# A nanobody against a cyanobacterial SWIM-type domain protein

The target was a SWIM-type domain-containing protein from Cyanophyceae, possibly a single domain of a longer chain.

Target sequence: MTTKTATDLIYTAANAARILGKRFSNLVIEIWANVVYLHGSKISRFVSKTAFKQMFVEFRKAGAKALTVTANLFVPNTYKVRNETKGTAYDVLIIDRHITCGCEDYTAQYDAMGKGVCKHGYAVLNHLGYNCLADYLRA

Starting nanobody: QVQLVESGGGLVQPGGRLRLSCAASGFTFSESPMQWYRQSPGTERELVAAIFPDDGFTDYGDSVKGRFTISRDNAKTTVYLEMNSLKPEDTATYYCSASTKYNSYWGRGTQVTVSS

Predicted complex (target, then binder):
């Protein structure tokens, strides 16, 4: 089994469906030098690579809005992030210019890109008053 | 051979406006995705705007949405970028780009400087 690349994580049928506003059967995602060509039985359309990268982030930011964040009063830079509907929780740690999480999404992003922010990371950033990791690190 | 020639850059005060043009030749313009990118010294080149051939869909970078408008004129084989409400952060070299399946083509760029 090969490790997923950044390309494998970003240019997905799920992400394309979010950009297009609906899912298309048998969608082909053709990655050109600067643009992405989406085609199938009922679609033929170009989309920017930027739109895919933006949607990748926005989907996670949107998912973060449903999460509850509690700071660990005993361990600095550590937060518990809960999905009260699913009854799940993850520990998020800000360390060495990363906002880390034990979830599958963060792990996949880190394995593919050496960095990343999952929805749990965005929830912690929102709790701290920031919209993205870059803004937090600049402060 | 493909040629992309940008023009319309210059010095403008914050809140001002500029219109960039990119004259294109040497390829089937009406079938090609066209883009504007920008780059400041010490940064990576970033997408400003894209316009697509089939239905004229456009994409914009987050920092320029609502302020910039990309358009194209197939008869003149020219793509435009209308820039309004300019900010010092918009200071960069702006590049026109055309895409095919295997290649991207780039103009030489035009400088935009936003300063009081």
């Amino acid at each position: 089994m090969t490790t997923k690349t950044a390309t494998d994580l970003i240019y997905t049928a799920a992400n394309a469906a979010r950009i297009l506003g609906k899912r298309f059967s048998n969608l082909v995602i053709e990655i050109w030098a600067n643009v992405v060509y989406l085609h199938g039985s009922k679609i033929s359309r170009f989309v920017s690579k930027t739109a895919f990268k933006q949607m990748f982030v926005e989907f996670r930011k949107a998912g973060a809005k449903a999460l509850t964040v509690t700071a660990n009063l005993f361990v600095p830079n550590t937060y518990k992030v809960r999905n009260e509907t699913k009854g799940t929780a993850y520990d998020v740690l800000i360390i060495d210019r990363h906002i880390t999480c034990g979830c599958e999404d963060y792990t996949a992003q880190y394995d593919a890109m050496g960095k990343g922010v999952c929805k749990h990371g965005y929830a912690v950033l929102n709790h701290l008053g920031y919209n993205c990791l870059a803004d937090y690190l600049r402060a | 051979q493909v040629q992309l020639v940008e023009s319309g850059g210059g010095l403008v005060q914050p809140g001002g406006r500029l219109r960039l043009s990119c004259a294109a030749s040497g390829f089937t313009f009406s079938e090609s995705p066209m883009q504007w990118y920008r780059q400041s010294p010490g940064t990576e080149r970033e997408l400003v705007a894209a316009i697509f051939p089939d239905d004229g869909f456009t994409d914009y970078g987050d920092s320029v949405k609502g302020r910039f408008t990309i358009s194209r004129d197939n008869a003149k084989t020219t793509v435009y970028l209308e820039m309004n409400s300019l900010k010092p952060e918009d200071t960069a070299t702006y590049y026109c780009s055309a895409s095919t399946k295997y290649n991207s083509y780039w103009g030489r760029g035009t400088q935009v400087t936003v300063s009081s």

The site comprised target strand residues around Trp32 and Phe46, loop residues Ala33, Asn34 and Ser48, and helical residues Thr50 and Gln54. Nanobody residues are numbered sequentially, and all changes were made in the nanobody, which served as the first working design. Every structure, and every verdict on binding, came from computation rather than measurement.

## Pro33His and Phe52Ser

Pro33 in CDR1 lay against target Trp32, Val35 and Phe46, while Phe52 in CDR2 covered target Phe46, Val47 and Ser48. Replacing them with histidine and serine gave a large predicted loss. No reliable pose emerged, so disruption of this largely hydrophobic patch was only a possible cause.

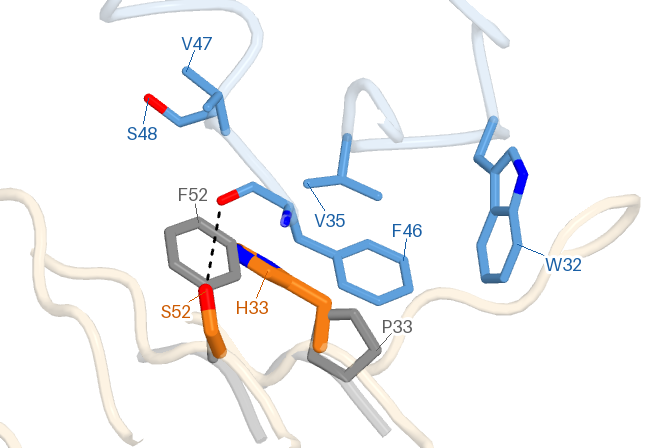
Pro33His and Phe52Ser near target Trp32, Val35 and Phe46, with old side chains gray, new ones orange and target residues blue. Dashes in these pictures mark polar contacts in a single prediction; the text counts only contacts that most of the models share.

## Asp54Glu and Asp59Asn

In CDR2, Asp54 grazed target Ser44, and Asp59 hydrogen-bonded to the side chain and backbone of target Ser48. Lengthening the first and neutralizing the second greatly reduced predicted binding. Glu54 stayed peripheral, Asn59 hydrogen-bonded to target Ser48, Ala51 and Gln54, and binder Ser104 bonded to target Asn34. However, binder Pro33 left target Trp32, a loss the new bonds may not have offset.

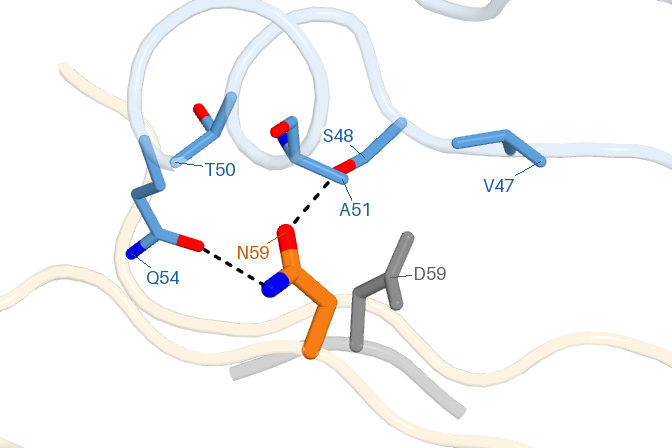
Asp59Asn beside target Ser48, Ala51 and Gln54.

## Phe52Val, Pro53Glu and Lys101Pro

Binder Phe52 and Pro53 both touched target Phe46. Lys101 in CDR3 rested on target Trp32 and formed a salt bridge with target Glu30. The variant carrying valine, glutamate and proline scored far below the working design and could not be placed with confidence. Lost packing, the lost charge pair or a stiffened CDR3 could each have contributed.

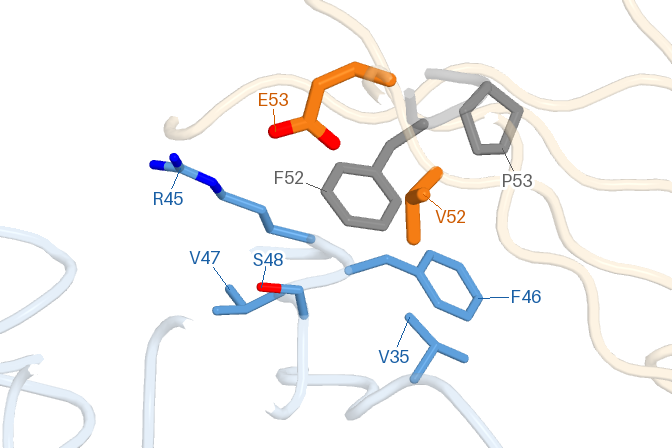
Phe52Val and Pro53Glu near target Arg45, Phe46 and Val47.

## Pro33Tyr, Pro53Phe and Asp59Thr

Aromatic residues replaced the two binder prolines touching target Phe46, and threonine replaced the aspartate bonded to target Ser48. The modelled interface deteriorated sharply, leaving no dependable pose. The rings may have crowded the patch, although the loss of Asp59 could equally have mattered.

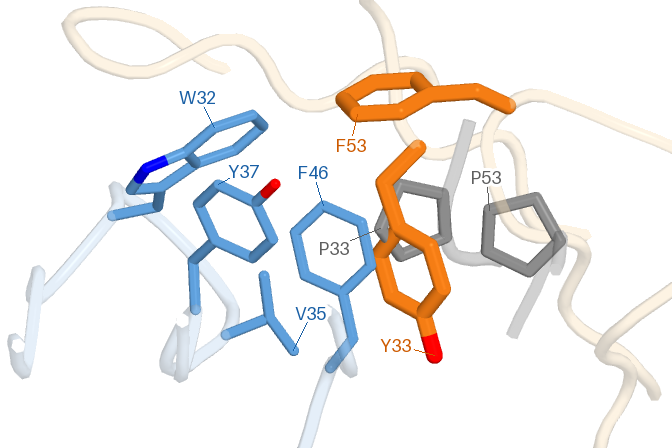
Pro33Tyr and Pro53Phe near target Trp32, Val35, Tyr37 and Phe46.

## Phe57Tyr and Asp59Phe

Phe57 in CDR2, which leaned on target Arg45, gained a hydroxyl, while binder Asp59, the partner of target Ser48, became phenylalanine. This variant was a much poorer predicted binder, and its placement was uncertain. Asp59Phe was the likelier cause, since a phenyl ring cannot reproduce a carboxylate's hydrogen bonds.

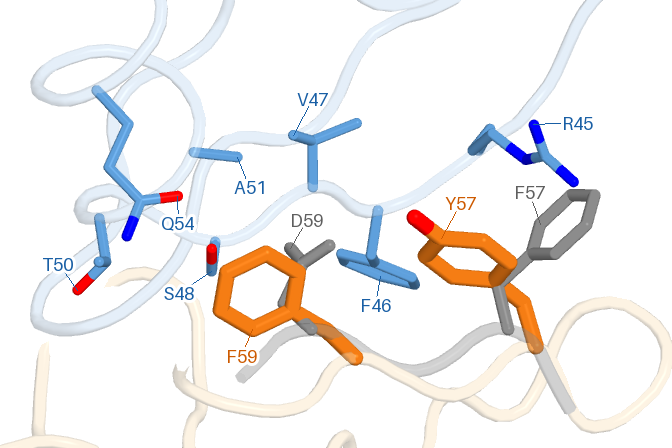
Asp59Phe and Phe57Tyr near target Arg45, Phe46 and Ser48.

## Pro33His and Ser104Gly

Histidine again replaced binder Pro33 beside target Trp32, Val35 and Phe46, now paired with glycine for CDR3 Ser104, which skimmed target Ala33 and Asn34. Predicted binding improved, and both changes entered the working design.

The pose shifted, with His33 against target Trp32 and Phe46. Binder Gln35 reached target Val35, and the nanobody's framework Tyr37 touched target Ser48 and hydrogen-bonded to the target Asn34 backbone. Binder Leu47 left target Thr50, and binder Phe52 left target Val47 and Ser48. Histidine's flat ring may have suited its aromatic neighbors, and glycine may have let CDR3 settle, but neither change was tested alone. His33 by itself evidently did not explain the first variant's loss.

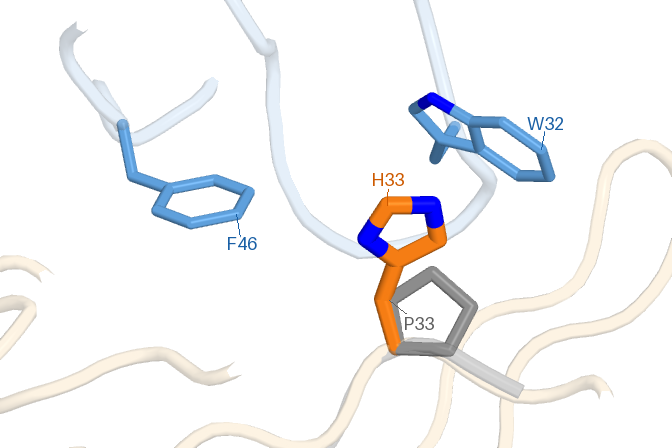
Pro33His beside target Trp32 and Phe46, with the old binder laid onto the new pose.

## Ser32Ala and Phe52Ile

Ser32 in CDR1 had no persistent target contact, and binder Phe52 now lay against target Tyr37 and Phe46. Alanine and isoleucine at these positions brought a predicted gain and were carried forward. Ala32 remained off the interface, and Ile52 kept only the Phe46 contact. A smaller residue may have fitted the shifted pose better, but the contacts offered no clear explanation.

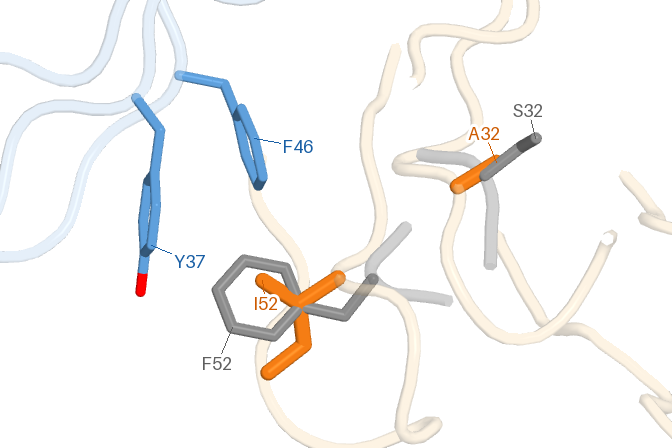
Phe52Ile and Ser32Ala, shown with target Tyr37 and Phe46.

## Ser97Asp and Gly104Ala

In CDR3, Ser97 hydrogen-bonded to target Asn34, and Gly104 brushed target Ala33 and Asn34. With aspartate and alanine in their places, predicted binding fell steeply and no convincing pose was found. The space around this target loop may have been too tight for a new charge or an added methyl group.

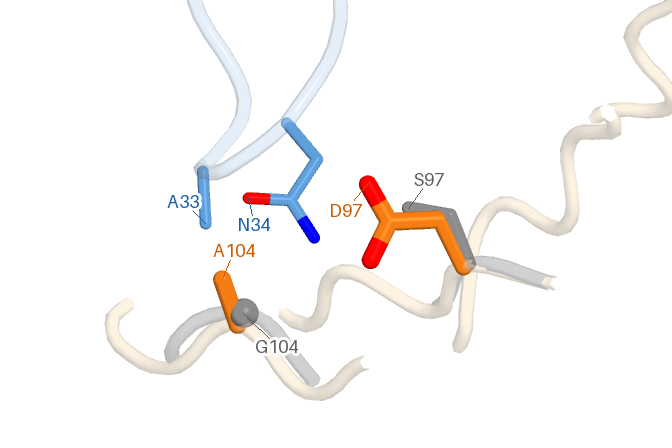
Ser97Asp and Gly104Ala near target Ala33 and Asn34, with the variant laid onto the earlier design's pose.

## Glu31Arg and Phe57Lys

Glu31 in CDR1 just reached target Trp32, whereas binder Phe57 now packed against target Tyr37, Ser44 and Phe46. Making both positions basic produced a predicted loss. Arg31 had no lasting contact, and Lys57 only grazed target Tyr37 and Ser44. Lysine seemingly failed to replace the ring's packing in this setting, with isoleucine at binder position 52.

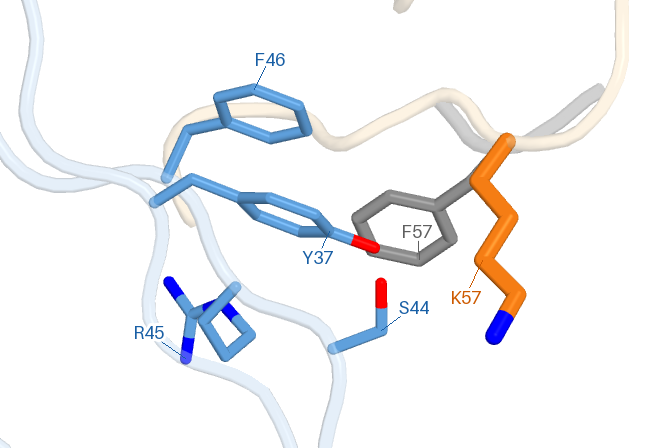
Phe57Lys near target Tyr37, Ser44, Arg45 and Phe46.

## Asn103Tyr and Gly104Tyr

CDR3 Asn103 lightly touched target Ala33, and Gly104 skirted target Ala33 and Asn34. Converting both to tyrosine gave a much poorer predicted binder with no trustworthy pose. Light contact need not mean free space, and the rings may have obstructed the target loop.

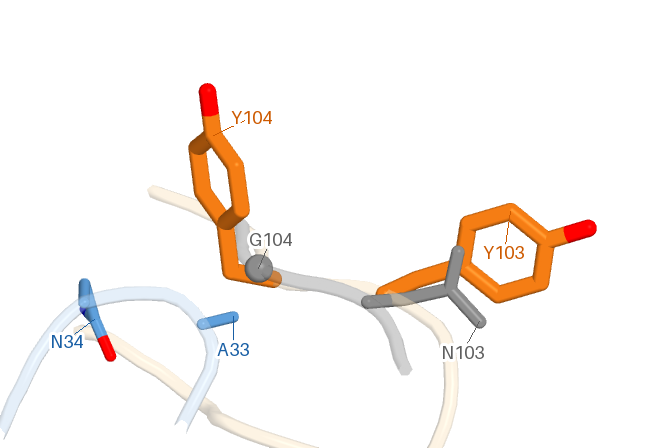
Gly104Tyr and Asn103Tyr near target Ala33 and Asn34.

## Phe57Trp and Gly104Leu

Tryptophan enlarged binder Phe57 over target Tyr37, Ser44 and Phe46, and leucine replaced binder Gly104 beside target Ala33 and Asn34. The variant scored far below the working design and lacked a well-defined pose. Alanine, tyrosine and leucine at 104 had now all accompanied large predicted losses, suggesting a preference for glycine, although each came with another change.

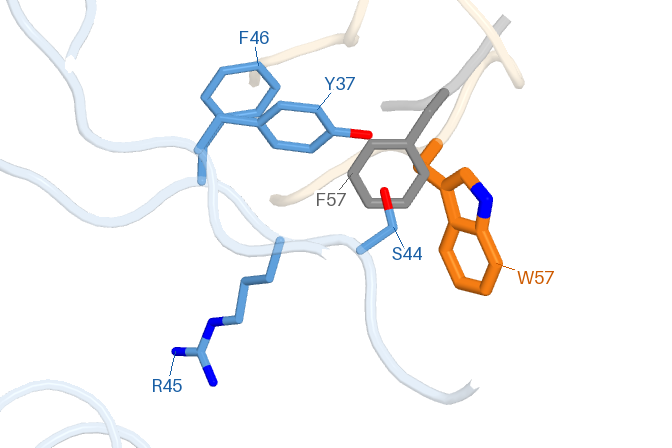
Phe57Trp near target Tyr37, Ser44, Arg45 and Phe46.

## Ser99Leu and Thr100Met

CDR3 Ser99 sat against target Asn34 and hydrogen-bonded to its backbone, while Thr100 lightly touched target Trp32 and Ala33. Substituting leucine and methionine caused a large predicted loss. No pose was secure, but bulky nonpolar side chains were plausibly a poor match for a loop held by hydrogen bonds.

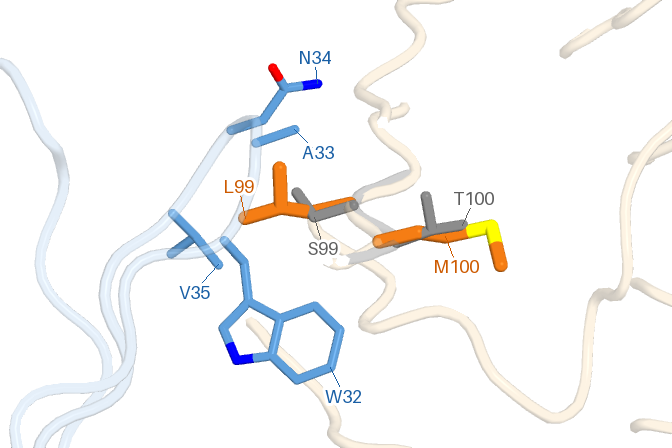
Ser99Leu and Thr100Met near target Trp32, Ala33 and Asn34, with the variant laid onto the earlier design's pose.

## Glu31Arg, Ile52Ser and Phe57Lys

The basic pair returned, replacing binder Glu31 near target Trp32 and binder Phe57 on target Tyr37, Ser44 and Phe46. Serine also replaced binder Ile52, which packed on target Phe46. Predicted binding was essentially unchanged, and the working design was retained.

All three new residues made only glancing contacts, and binder Glu44 left target Thr50. Since the basic pair alone had reduced predicted binding, Ile52Ser appeared to compensate, perhaps by making room for Lys57.

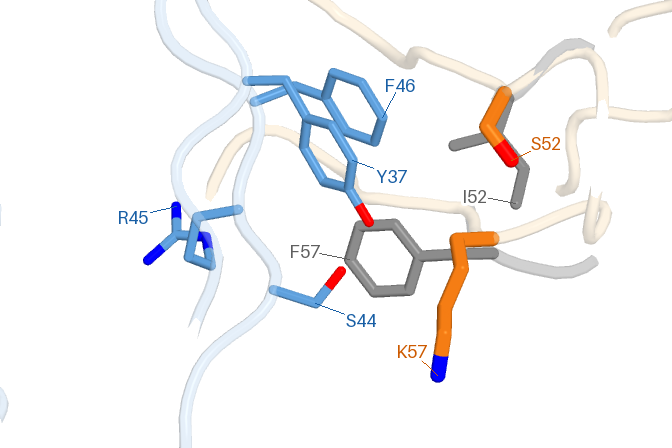
Phe57Lys and Ile52Ser near target Tyr37, Ser44 and Phe46.

## Asp59Ala and Ser99Leu

In the shifted pose, binder Asp59 lay against target Arg45 and Phe46, forming a salt bridge with the former and a hydrogen bond to the latter's backbone. It became alanine, while binder Ser99, bonded to target Asn34, became leucine. The modelled interface deteriorated severely, with no credible pose. Each change removed a polar anchor, so either could have been responsible.

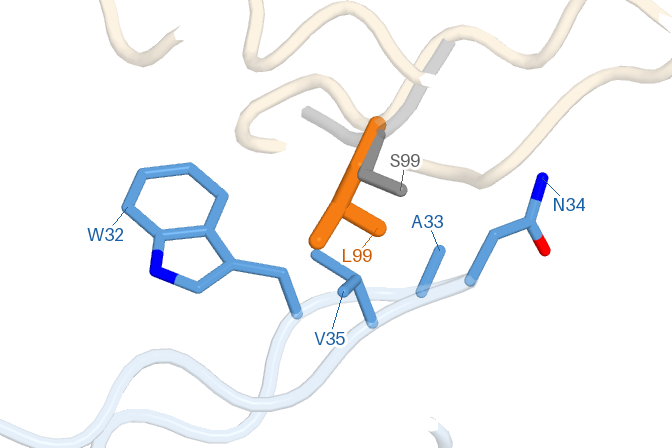
Ser99Leu near target Ala33, Asn34 and Val35, with the variant laid onto the earlier design's pose.

## Ile52Ser, Asp55Gly and Phe57Lys

Binder Ile52 and Phe57, both on target Phe46, again became serine and lysine, while glycine replaced CDR2 Asp55, which had no stable target contact. The result was a better predicted binder, and all three changes were adopted.

Ser52 only brushed target Phe46, but Lys57 now packed against it, presumably through its methylene groups. Binder Glu44 and Leu47 lost contact with target Thr50 and Val35, respectively. Gly55 stayed off the interface but may have relaxed the loop. The other Ser52–Lys57 variant also differed in carrying Arg31, so glycine could not take sole credit.

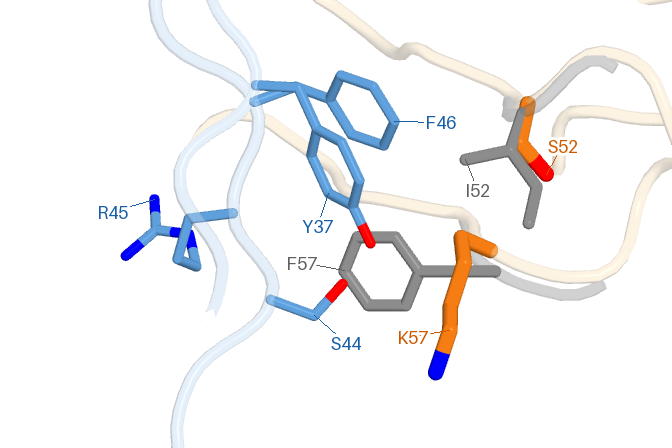
Phe57Lys and Ile52Ser near target Tyr37, Arg45 and Phe46.

## The final design and what the target wants

That last variant was the best overall, with a confidently modelled interface and far better predicted binding than the start. It carried Ser32Ala, Pro33His, Phe52Ser, Asp55Gly, Phe57Lys and Ser104Gly.

Final nanobody: QVQLVESGGGLVQPGGRLRLSCAASGFTFSEAHMQWYRQSPGTERELVAAISPDGGKTDYGDSVKGRFTISRDNAKTTVYLEMNSLKPEDTATYYCSASTKYNGYWGRGTQVTVSS

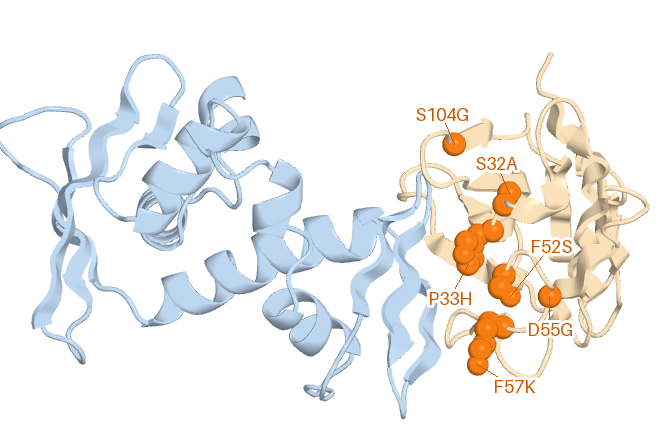
The final complex, with the target pale blue, the binder pale orange and side chains differing from the start as orange spheres.

The predictions favored close packing on the target's exposed aromatics. Binder His33 and Lys101 covered target Trp32, while binder His33, Leu47, Ala50, Lys57 and Asp59 surrounded target Phe46. Binder position 52 did not need a ring in the shifted pose, and lysine at 57 fared best alongside Ser52 and Gly55.

They also favored hydrogen bonds around target Asn34, supplied by binder Tyr37, Ser97 and Ser99 and the backbones of Ala98 and Tyr105. Binder Trp106 packed against that asparagine, and the Thr100 backbone bonded to target Ala33. At target Arg45, the preferred partner was an aspartate at binder position 59.

Although the evidence came from combined changes, the predictions argued against replacing binder Asp59, enlarging Gly104, or introducing charge at binder position 97 or bulk at 99. Small residues, with serines available for hydrogen bonding, appeared to suit the target's Asn34 loop best.